# Antibody substitutions against a DUF4326 domain-containing protein

Target, a DUF4326 domain-containing protein: MPERIQRRRTKGWRMPEGAIYVGRPTKWGNPYALDIYRTDYPEYADQPGEWRRMATSDFHGLVTGRWDRFDDIPDYPRDAITELRGHDLVCWCPLDQPCHADVLLELANA

Starting antibody Fv, numbered sequentially along each chain: VH: QVQLQQSGPGLVKPSGTLSLTCAVSGALSSTIDEWSWVRQSPGRGLEWIGGIFFMTFYIYSPSLKSRVTMSVDQPKNQFSLHLTSVTAADTAVYYCARYHEDKEYWGQGTLVTVSS VL: DIQLTQSPSSLSVSVGDRVTITCRASQAIRGKYAWYQQKPGKAPKLLLYAYEERLSGVPSRFSGSGSGTDFTLTISSLQPEDFATYYCQHQGPRWFFGGGTKVEIK

This is the structural model for those sequences.
Amino acid sequence: MPERIQRRRTKGWRMPEGAIYVGRPTKWGNPYALDIYRTDYPEYADQPGEWRRMATSDFHGLVTGRWDRFDDIPDYPRDAITELRGHDLVCWCPLDQPCHADVLLELANA
Amino acid sequence: QVQLQQSGPGLVKPSGTLSLTCAVSGALSSTIDEWSWVRQSPGRGLEWIGGIFFMTFYIYSPSLKSRVTMSVDQPKNQFSLHLTSVTAADTAVYYCARYHEDKEYWGQGTLVTVSS
Amino acid sequence: DIQLTQSPSSLSVSVGDRVTITCRASQAIRGKYAWYQQKPGKAPKLLLYAYEERLSGVPSRFSGSGSGTDFTLTISSLQPEDFATYYCQHQGPRWFFGGGTKVEIK
């Protein structure tokens, strides 16, 4: 089963062979940056992970077409998600936090 | 076809716990689906209580967060709401809602009255 | 919290009238506006999102418009089945609803 892998800045960390980095600025990056949610939902400031849940939720809607009927929806190359099938996906998000890569894993390998 | 049937007591005593269940046929275990609880009262209108995303992510309204929990029972295809320490301000019609395959579905609503 | 302020809170109108309902957000919303119709004793029903033409099956007399903080629902010629309460909504990762506009027979 393909997995999400956290990219790290620690000495000796290397991109695993065959893994794909899906963070910004790649085409698979989540256009819903965390700063959007800090601005729009400051009432969650003392709740770790809530803004990440919100960004991941919006990303899910973006790539599944949930938001397609609405205005101001970011472009995303949904067809490119199939390129991720069978690959471990790498991003900076901690593994105990939600990440758009979790959405990509599910959709690419469905 | 997705169908939502709500159940639970319509009368709850002050300081008690409001418990409601929304039964679902034909869906669950998909991480594409979304679920929400919404309530409606004359003084507060429509108010989102919280929901679940990815079947693992619960997001709750901050004003209710300390008193609310939600849960999914996959074997029974059920989505439940629990609200503790209720007062008269929690008297409302409670709805479950679901987004599934480009459609929104709503339960018929359950009037819950908080009264001694 | 984002607040959606609807006006008017109620309308007394006749069949055939043009109805306009406005919704104002307390801050610019990053898309995802919707309008709901609710009849007594029933759950809210998704009626429109920002563009009338996105939902098949919605009568052409319903239209939406707006941007930024201001959004409008228009019913060009009210029909008997349109007497209901209408709510605007923002469907972000939290849901926000307007206070509602009750459309009643004059």
């Amino acid at each position: 089963m393909p997995e999400r892998i956290q990219r790290r800045r620690t000495k000796g960390w290397r991109m695993p062979e065959g893994a794909i980095y899906v963070g910004r600025p790649t085409k698979w990056g989540n256009p819903y940056a965390l700063d959007i949610y800090r601005t729009d939902y400051p009432e969650y400031a003392d709740q770790p992970g809530e803004w990440r849940r919100m960004a991941t939720s919006d990303f899910h809607g973006l790539v599944t077409g949930r938001w397609d009927r609405f205005d101001d929806i970011p472009d995303y190359p949904r067809d490119a998600i199939t390129e991720l099938r069978g690959h471990d996906l790498v991003c900076w998000c901690p593994l105990d936090q939600p990440c758009h890569a979790d959405v990509l894993l599910e959709l690419a390998n469905a | 076809q997705v169908q939502l049937q709500q159940s639970g007591p319509g009368l709850v005593k002050p300081s008690g716990t409001l418990s409601l269940t929304c039964a679902v046929s034909g869906a669950l275990s998909s991480t594409i689906d979304e679920w929400s609880w919404v309530r409606q009262s004359p003084g507060r209108g429509l108010e989102w209580i919280g929901g679940i995303f990815f079947m693992t992510f619960y997001i709750y309204s901050p004003s209710l967060k300390s008193r609310v929990t939600m849960s999914v029972d996959q074997p029974k295809n059920q989505f439940s709401l629990h609200l503790t320490s209720v007062t008269a301000a929690d008297t409302a019609v409670y709805y479950c809602a679901r987004y599934h395959e480009d459609k929104e579905y709503w339960g018929q609503g359950t009037l819950v009255t908080v009264s001694s | 919290d984002i607040q959606l302020t609807q006006s008017p809170s109620s309308l007394s109108v006749s069949v055939g009238d043009r109805v306009t309902i406005t919704c104002r957000a307390s801050q610019a919303i990053r898309g995802k506006y919707a309008w709901y119709q609710q009849k007594p004793g029933k759950a809210p029903k998704l009626l429109l999102y920002a563009y009338e033409e996105r939902l098949s099956g919605v009568p052409s007399r319903f239209s939406g418009s707006g941007s930024g903080t201001d959004f409008t629902l228009t019913i060009s010629s009210l029909q008997p089945e349109d007497f209901a309460t209408y709510y605007c909504q923002h469907q972000g990762p939290r849901w926000f609803f307007g206070g509602g506009t009750k459309v009643e027979i004059k």

Every structure and binding outcome below was a computed prediction, not a measurement.

## Candidate 1

The substitutions were heavy-chain isoleucine 32 to leucine (CDR-H1) and light-chain lysine 32 to asparagine (CDR-L1). Ile32 had no stable contact; Lys32 formed a salt bridge with target Asp58 and touched Trp67, Phe70 and Ile73. With these adopted, the predicted hold on the target was far weaker. Leu32 reached target His60, Thr64 and Leu107, but Asn32 kept only Phe70. Losing the Asp58 bridge without a replacement probably hurt.

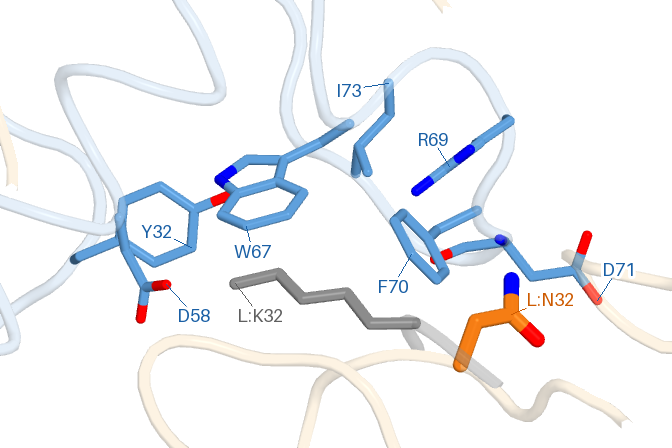
Light-chain lysine 32 (gray) to asparagine (orange), with target Asp58, Trp67 and Phe70 (blue). These views use one predicted model apiece and draw its polar contacts as dashes; the text counts only contacts that most of the models share.

## Candidate 2

Heavy-chain isoleucine 32 to valine accompanied light-chain phenylalanine 96 to alanine (CDR-L3). Phe96 had rested against target Tyr41. Predicted binding stayed about level, and the starting design remained the incumbent. Val32 met target Thr64 and Leu107 and made a backbone hydrogen bond with His60, perhaps offsetting the lost Tyr41 packing.

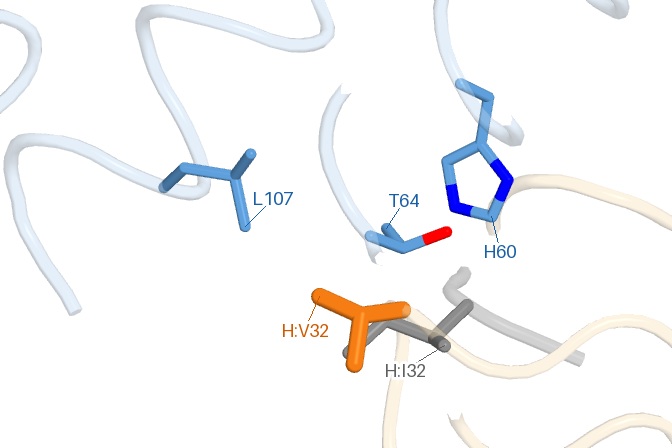
Heavy-chain isoleucine 32 to valine, with target His60, Thr64 and Leu107.

## Candidate 3

The light chain took arginine 30 to tryptophan (CDR-L1), lysine 32 to asparagine and glycine 92 to arginine (CDR-L3). Arg30 had paired with target Asp40 and Lys32 with Asp58, while Gly92 grazed Tyr41. The prediction was a far worse binder. No reliable pose emerged, so the removed salt bridges were only suspects.

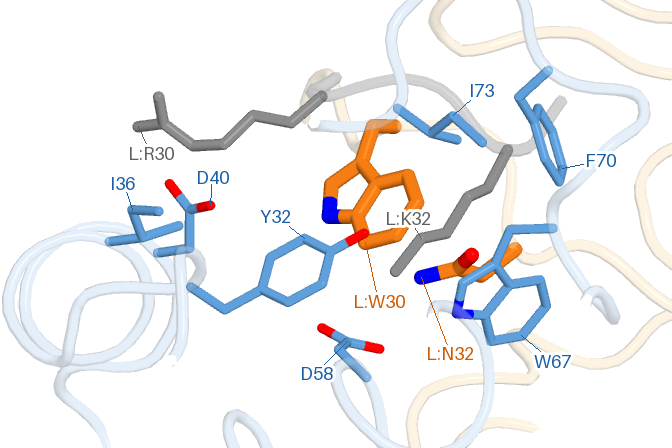
Light-chain arginine 30 to tryptophan and lysine 32 to asparagine, with target Asp40 and Asp58.

## Candidate 4

Heavy-chain threonine 31 to aspartate (CDR-H1) joined light-chain tyrosine 49 to arginine (framework) and glycine 92 to aspartate. Only Tyr49 had made firm contact, with target Arg69 and Phe70. This variant was predicted to lose much affinity. It could not be placed confidently, though Arg49 might have repelled target Arg69.

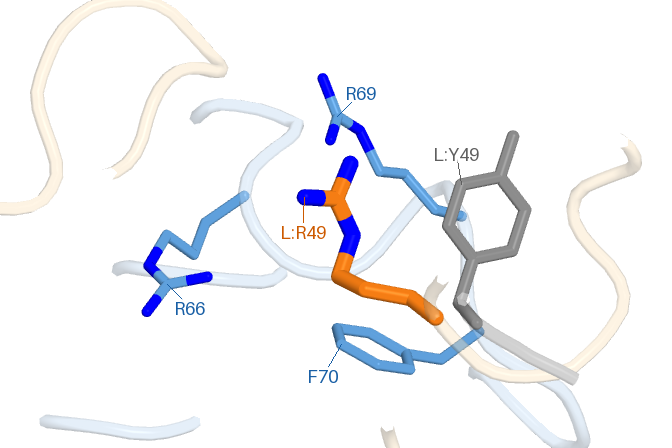
Light-chain tyrosine 49 to arginine, overlaid on the incumbent's pose, with target Arg69 and Phe70.

## Candidate 5

The light chain received tyrosine 33 to leucine (CDR-L1) and arginine 54 to leucine (CDR-L2). Tyr33 had brushed target Phe70; Arg54 had no regular partner. The modelled grip on the target became far weaker. The pose was uncertain, and such marginal contacts did not explain the loss.

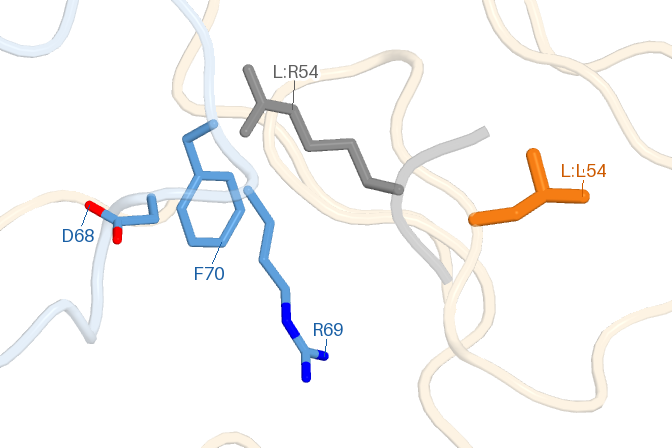
Light-chain arginine 54 to leucine, overlaid on the incumbent's pose, with target Asp68, Arg69 and Phe70.

## Candidate 6

Heavy-chain threonine 31 to methionine came with light-chain tyrosine 49 to aspartate, replacing the ring against target Arg69 and Phe70. Predicted binding fell sharply. Met31 only skimmed target Glu106, and Asp49 scarcely reached Arg69, which lost its bridge to heavy-chain Asp102. A short carboxylate probably could not replace the ring's packing.

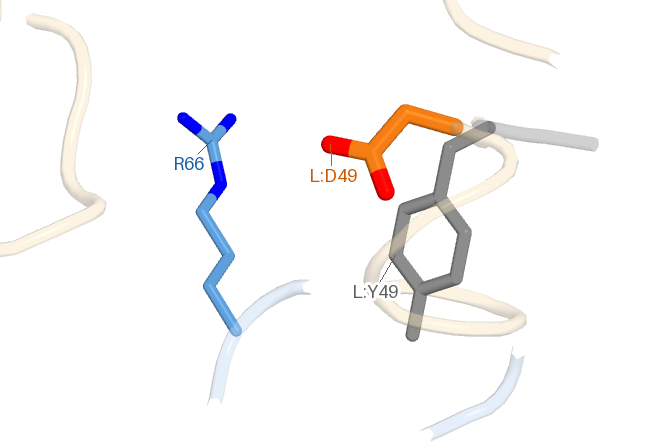
Light-chain tyrosine 49 to aspartate, with target Arg66 and the incumbent overlaid on the new pose.

## Candidate 7

Heavy-chain phenylalanine 53 to leucine and phenylalanine 54 to isoleucine (CDR-H2) joined light-chain alanine 34 to leucine (CDR-L1). Phe53 had touched target Ser57, Phe54 had touched His60 and Val103, and Ala34 had no stable contact. The change was predicted to be roughly neutral and was not kept. Leu53 and Ile54 still met target Ser57 and His60, suggesting that aliphatic side chains could supply similar packing.

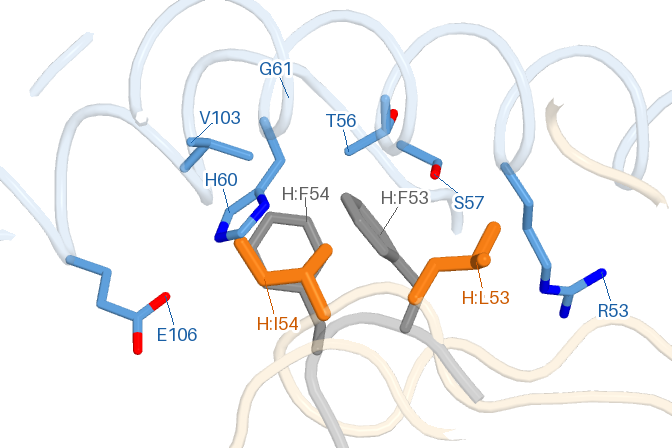
Heavy-chain phenylalanine 53 to leucine and phenylalanine 54 to isoleucine, with target Ser57, His60 and Val103.

## Candidate 8

This candidate combined heavy-chain isoleucine 59 to glutamate (CDR-H2) and tyrosine 99 to aspartate (CDR-H3) with light-chain glutamine 91 to leucine (CDR-L3). Ile59 had lain against target Arg53 and Met54; Tyr99 packed against Arg66, to which Gln91 hydrogen-bonded. The variant lost much of its computed affinity. No dependable pose formed; acids near target arginines apparently could not compensate for the packing and hydrogen bonding removed.

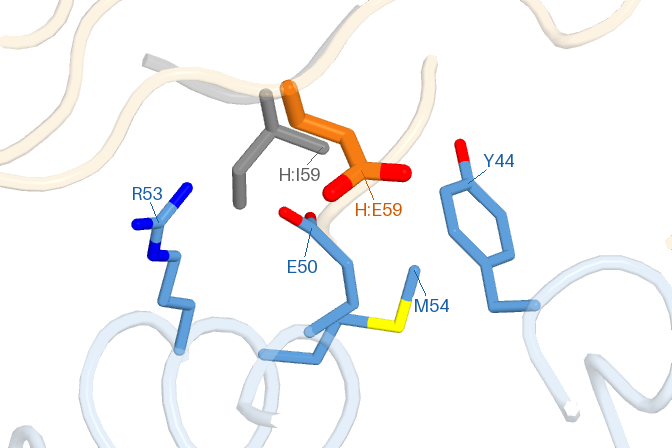
Heavy-chain isoleucine 59 to glutamate, overlaid on the incumbent's pose, with target Arg53 and Met54.

## Candidate 9

Light-chain leucine 55 to isoleucine (CDR-L2) and glycine 92 to alanine altered residues that touched target Arg69 and grazed Tyr41, respectively. With both adopted, the target was expected to be held more weakly. Ala92 gained target Trp67 and a backbone hydrogen bond with Tyr41, but Ile55 left Arg69, possibly outweighing those gains.

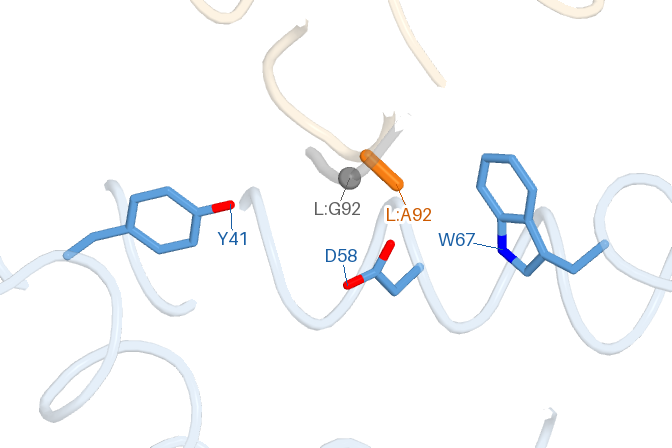
Light-chain glycine 92 to alanine, with target Tyr41, Asp58 and Trp67.

## Candidate 10

Heavy-chain tyrosine 58 to threonine and isoleucine 59 to phenylalanine (CDR-H2) accompanied light-chain proline 93 to glutamine (CDR-L3). Tyr58 had skimmed target Glu50 and Arg53, Ile59 touched Arg53 and Met54, and Pro93 met Tyr37, Tyr41 and Met54. Predicted binding rose, and this candidate became the incumbent. Thr58 made a backbone hydrogen bond with target Arg53, Phe59 extended its packing to Ser57, and Gln93 hydrogen-bonded to Asp58. Together they probably fitted this target helix better.

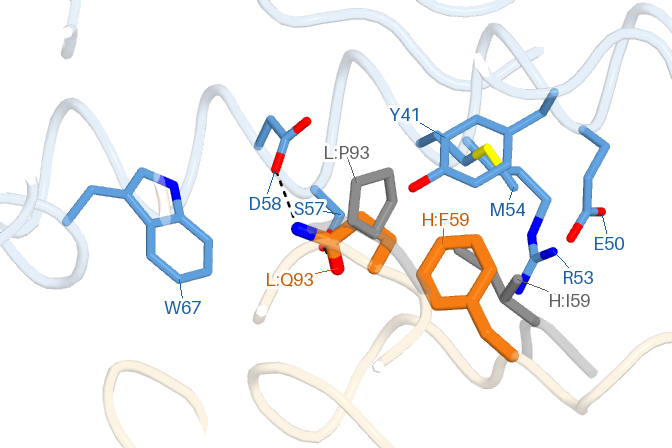
Light-chain proline 93 to glutamine and heavy-chain isoleucine 59 to phenylalanine, with target Arg53, Met54, Ser57 and Asp58.

## Candidate 11

Heavy-chain phenylalanine 53 to leucine and aspartate 102 to asparagine (CDR-H3) joined light-chain glutamate 52 to lysine (CDR-L2). Phe53 had lightly touched target Ser57, as Asp102 had Arg69; Glu52 had no regular partner. The prediction was a worse binder. None of the new residues engaged steadily, and light-chain Tyr49 lost target Arg69 and Phe70. The added net positive charge may have disfavored binding near Arg69.

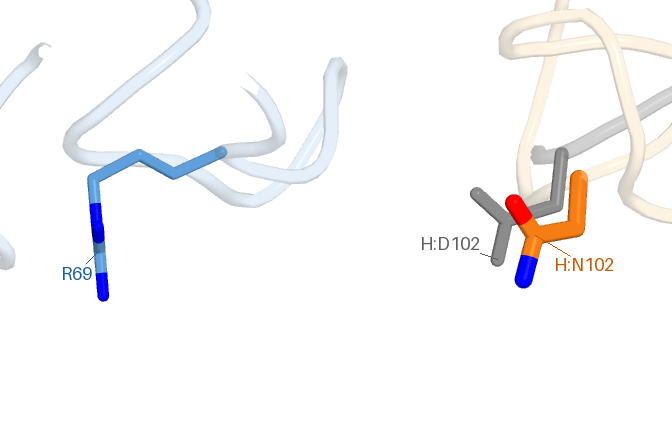
Heavy-chain aspartate 102 to asparagine, with target Arg69.

## Candidate 12

The heavy chain took phenylalanine 53 to leucine and phenylalanine 57 to alanine (CDR-H2). Phe57 had covered target Thr56 and Ser57. The variant showed a large loss of predicted affinity. The pose shifted, Leu53 met target Thr56, and Ala57 made no lasting contact. The missing Phe57 ring was the likelier cause, since candidate 7 had tolerated Leu53.

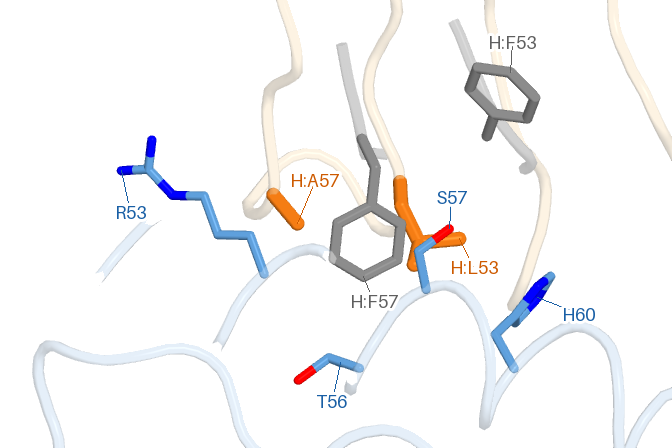
Heavy-chain phenylalanine 57 to alanine and phenylalanine 53 to leucine, with target Thr56 and Ser57.

## Candidate 13

Heavy-chain isoleucine 32 to leucine was paired with phenylalanine 53 to leucine. Ile32 lacked a stable contact, and Phe53 only brushed target Ser57. With these adopted, the modelled hold was tighter, making this the incumbent. Leu32 settled against target Thr64, Leu53 stayed peripheral, and heavy-chain Phe54 gained target Trp67. Better nonpolar packing was plausible, though neither substitution was tested alone.

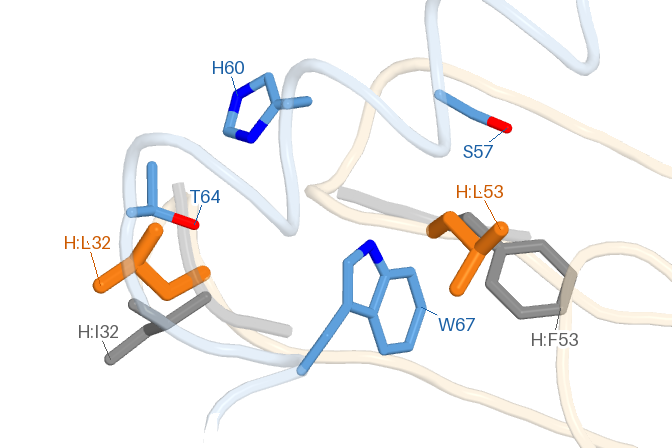
Heavy-chain isoleucine 32 to leucine and phenylalanine 53 to leucine, with target Ser57, Thr64 and Trp67.

## Candidate 14

Heavy-chain glutamate 101 to glutamine (CDR-H3) came with light-chain lysine 32 to asparagine. Glu101 had no regular partner; Lys32 still bridged to target Asp58 and touched Trp67 and Phe70. Predicted binding dropped steeply. In a different pose, Gln101 made a backbone hydrogen bond with target Thr64, while Asn32 merely grazed Asp68. The unreplaced lysine charge was again a likely cause.

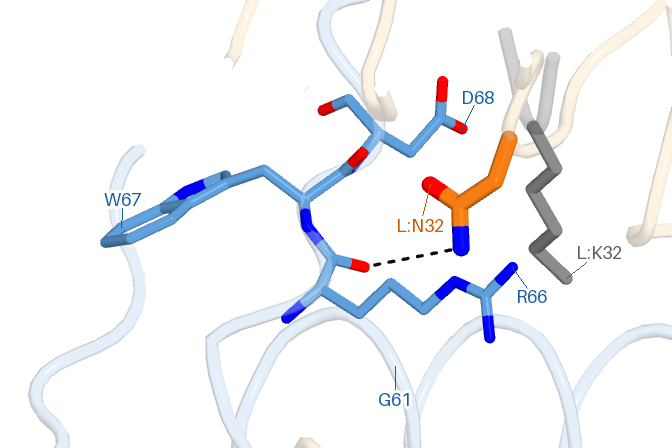
Light-chain lysine 32 to asparagine, with target Trp67 and Asp68 and the incumbent overlaid on the new pose.

## Candidate 15

Heavy-chain phenylalanine 54 to lysine joined light-chain alanine 28 to glycine (CDR-L1) and tyrosine 51 to leucine (CDR-L2). Phe54 had nestled among target His60, Gly61, Arg66 and Trp67; Ala28 skimmed Asp40, and Tyr51 touched Asp71. This was computed to be a far worse binder. No pose was trustworthy, but a positive charge replacing hydrophobic packing beside target Arg66 may have contributed.

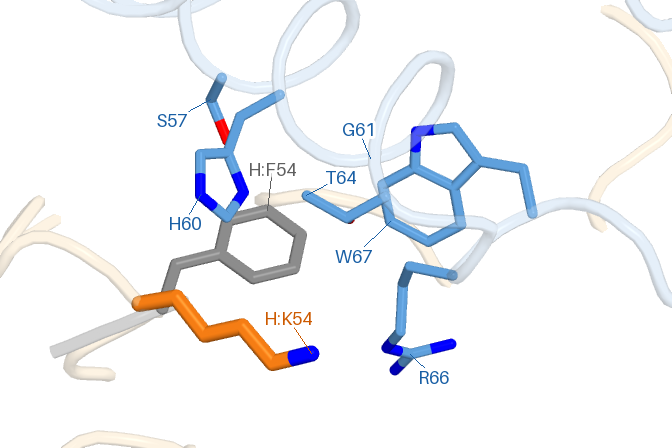
Heavy-chain phenylalanine 54 to lysine, with target His60, Arg66 and Trp67.

## Candidate 16

The light chain received arginine 30 to tryptophan and glycine 92 to arginine. Arg30 had bridged to target Asp40 and Asp58 and touched Ile36 and Tyr37; Gly92 had no stable contact. The variant was predicted to lose much affinity. Arg92 paired with target Asp58, but Trp30 kept only Ile36, the pose shifted, and heavy-chain Glu34 lost its bridge to target Arg66. Removing Arg30, or crowding Arg92 against light-chain Lys32, could have been responsible.

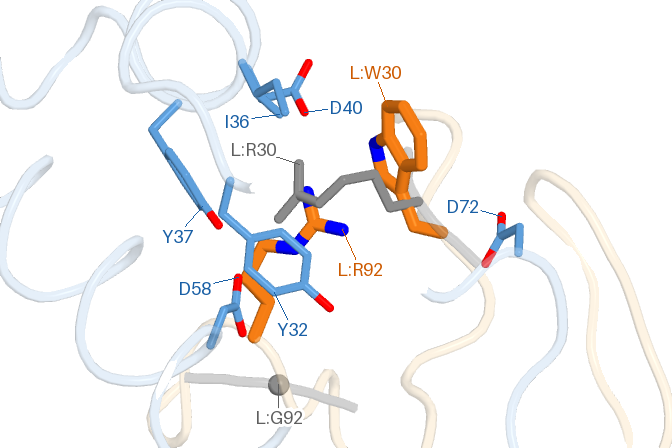
Light-chain arginine 30 to tryptophan and glycine 92 to arginine, with target Ile36, Asp40 and Asp58.

## Candidate 17

Light-chain lysine 32 to asparagine was combined with glycine 92 to arginine. Lys32 had engaged target Asp58, Trp67 and Phe70, while Gly92 lacked a partner. With both adopted, the target was predicted to be held more tightly, and this became the incumbent. Asn32 retained target Phe70, while Arg92 bridged to Asp58 and Asp71 and lay against Trp67. Arginine apparently took over the lysine's role. Candidate 3 had carried the same pair on the starting design but lacked Arg30, suggesting that this residue also mattered.

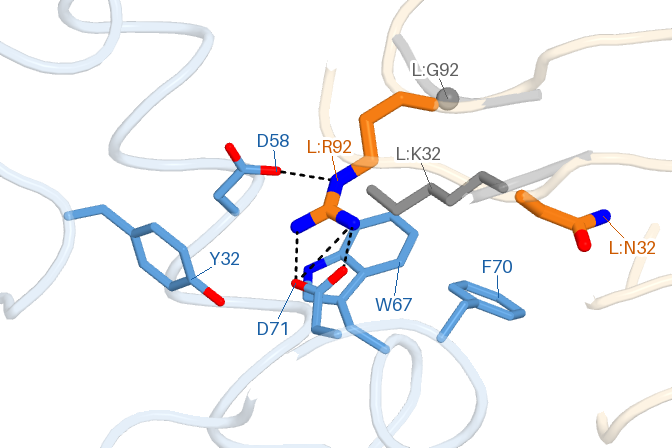
Light-chain lysine 32 to asparagine and glycine 92 to arginine, with target Asp58, Trp67 and Asp71 and the earlier binder overlaid on the new pose.

## Candidate 18

Heavy-chain threonine 31 to isoleucine accompanied light-chain tyrosine 49 to tryptophan. Thr31 had brushed target His60 and Glu106; Tyr49 hydrogen-bonded to Arg69 and packed against it and Phe70. Predicted binding fell a long way. The pose changed, with Ile31 grazing target Glu106 and Trp49 keeping only Phe70. The bulkier ring, lacking tyrosine's hydroxyl, probably suited Arg69 poorly.

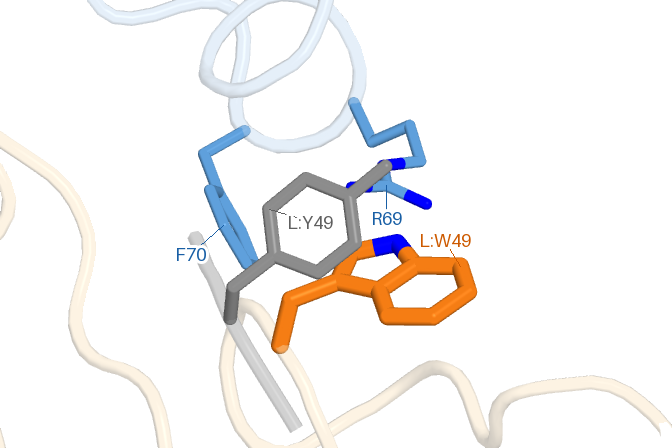
Light-chain tyrosine 49 to tryptophan, with target Arg69 and Phe70 and the incumbent overlaid on the new pose.

## What the predictions favored

Candidate 17 was the best design, predicted to bind far better than the start. It carried heavy-chain Leu32, Leu53, Thr58 and Phe59, and light-chain Asn32, Arg92 and Gln93.

Final sequence: VH: QVQLQQSGPGLVKPSGTLSLTCAVSGALSSTLDEWSWVRQSPGRGLEWIGGILFMTFTFYSPSLKSRVTMSVDQPKNQFSLHLTSVTAADTAVYYCARYHEDKEYWGQGTLVTVSS VL: DIQLTQSPSSLSVSVGDRVTITCRASQAIRGNYAWYQQKPGKAPKLLLYAYEERLSGVPSRFSGSGSGTDFTLTISSLQPEDFATYYCQHQRQRWFFGGGTKVEIK

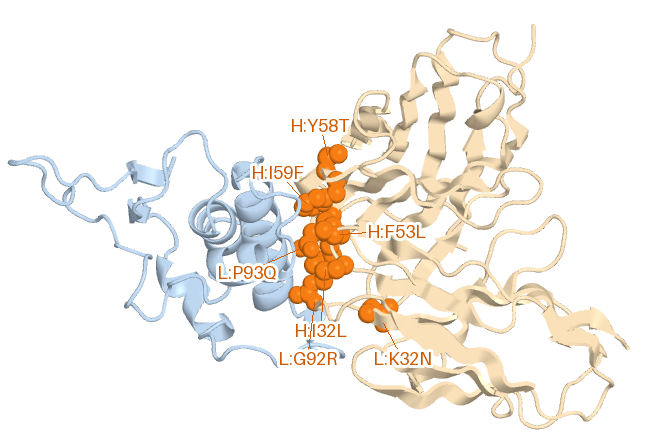
The final complex, with the target pale blue, the binder pale orange and substituted side chains as orange spheres.

On the heavy chain, the predictions favored large hydrophobic side chains along the target's helical surface from Arg53 to Trp67: Phe54, Phe57 and Phe59, with Leu32 against target Thr64. Target Arg66 was held by heavy-chain Glu34 and Tyr99 and light-chain Gln91.

On the light chain, they favored positive charges facing target acids: Arg30 for Asp40, and Arg92, in company with Asn32, for Asp58 and Asp71. Polar Gln93 hydrogen-bonded to target Ser57 and Asp58, and Tyr49 suited the target's Arg69–Phe70 loop.

Although substitutions were always tested in groups, the predictions argued against removing light-chain Lys32 without a replacement charge, replacing light-chain Arg30 or Tyr49, truncating heavy-chain Phe57, or putting charges at heavy-chain packing positions 54, 59 and 99.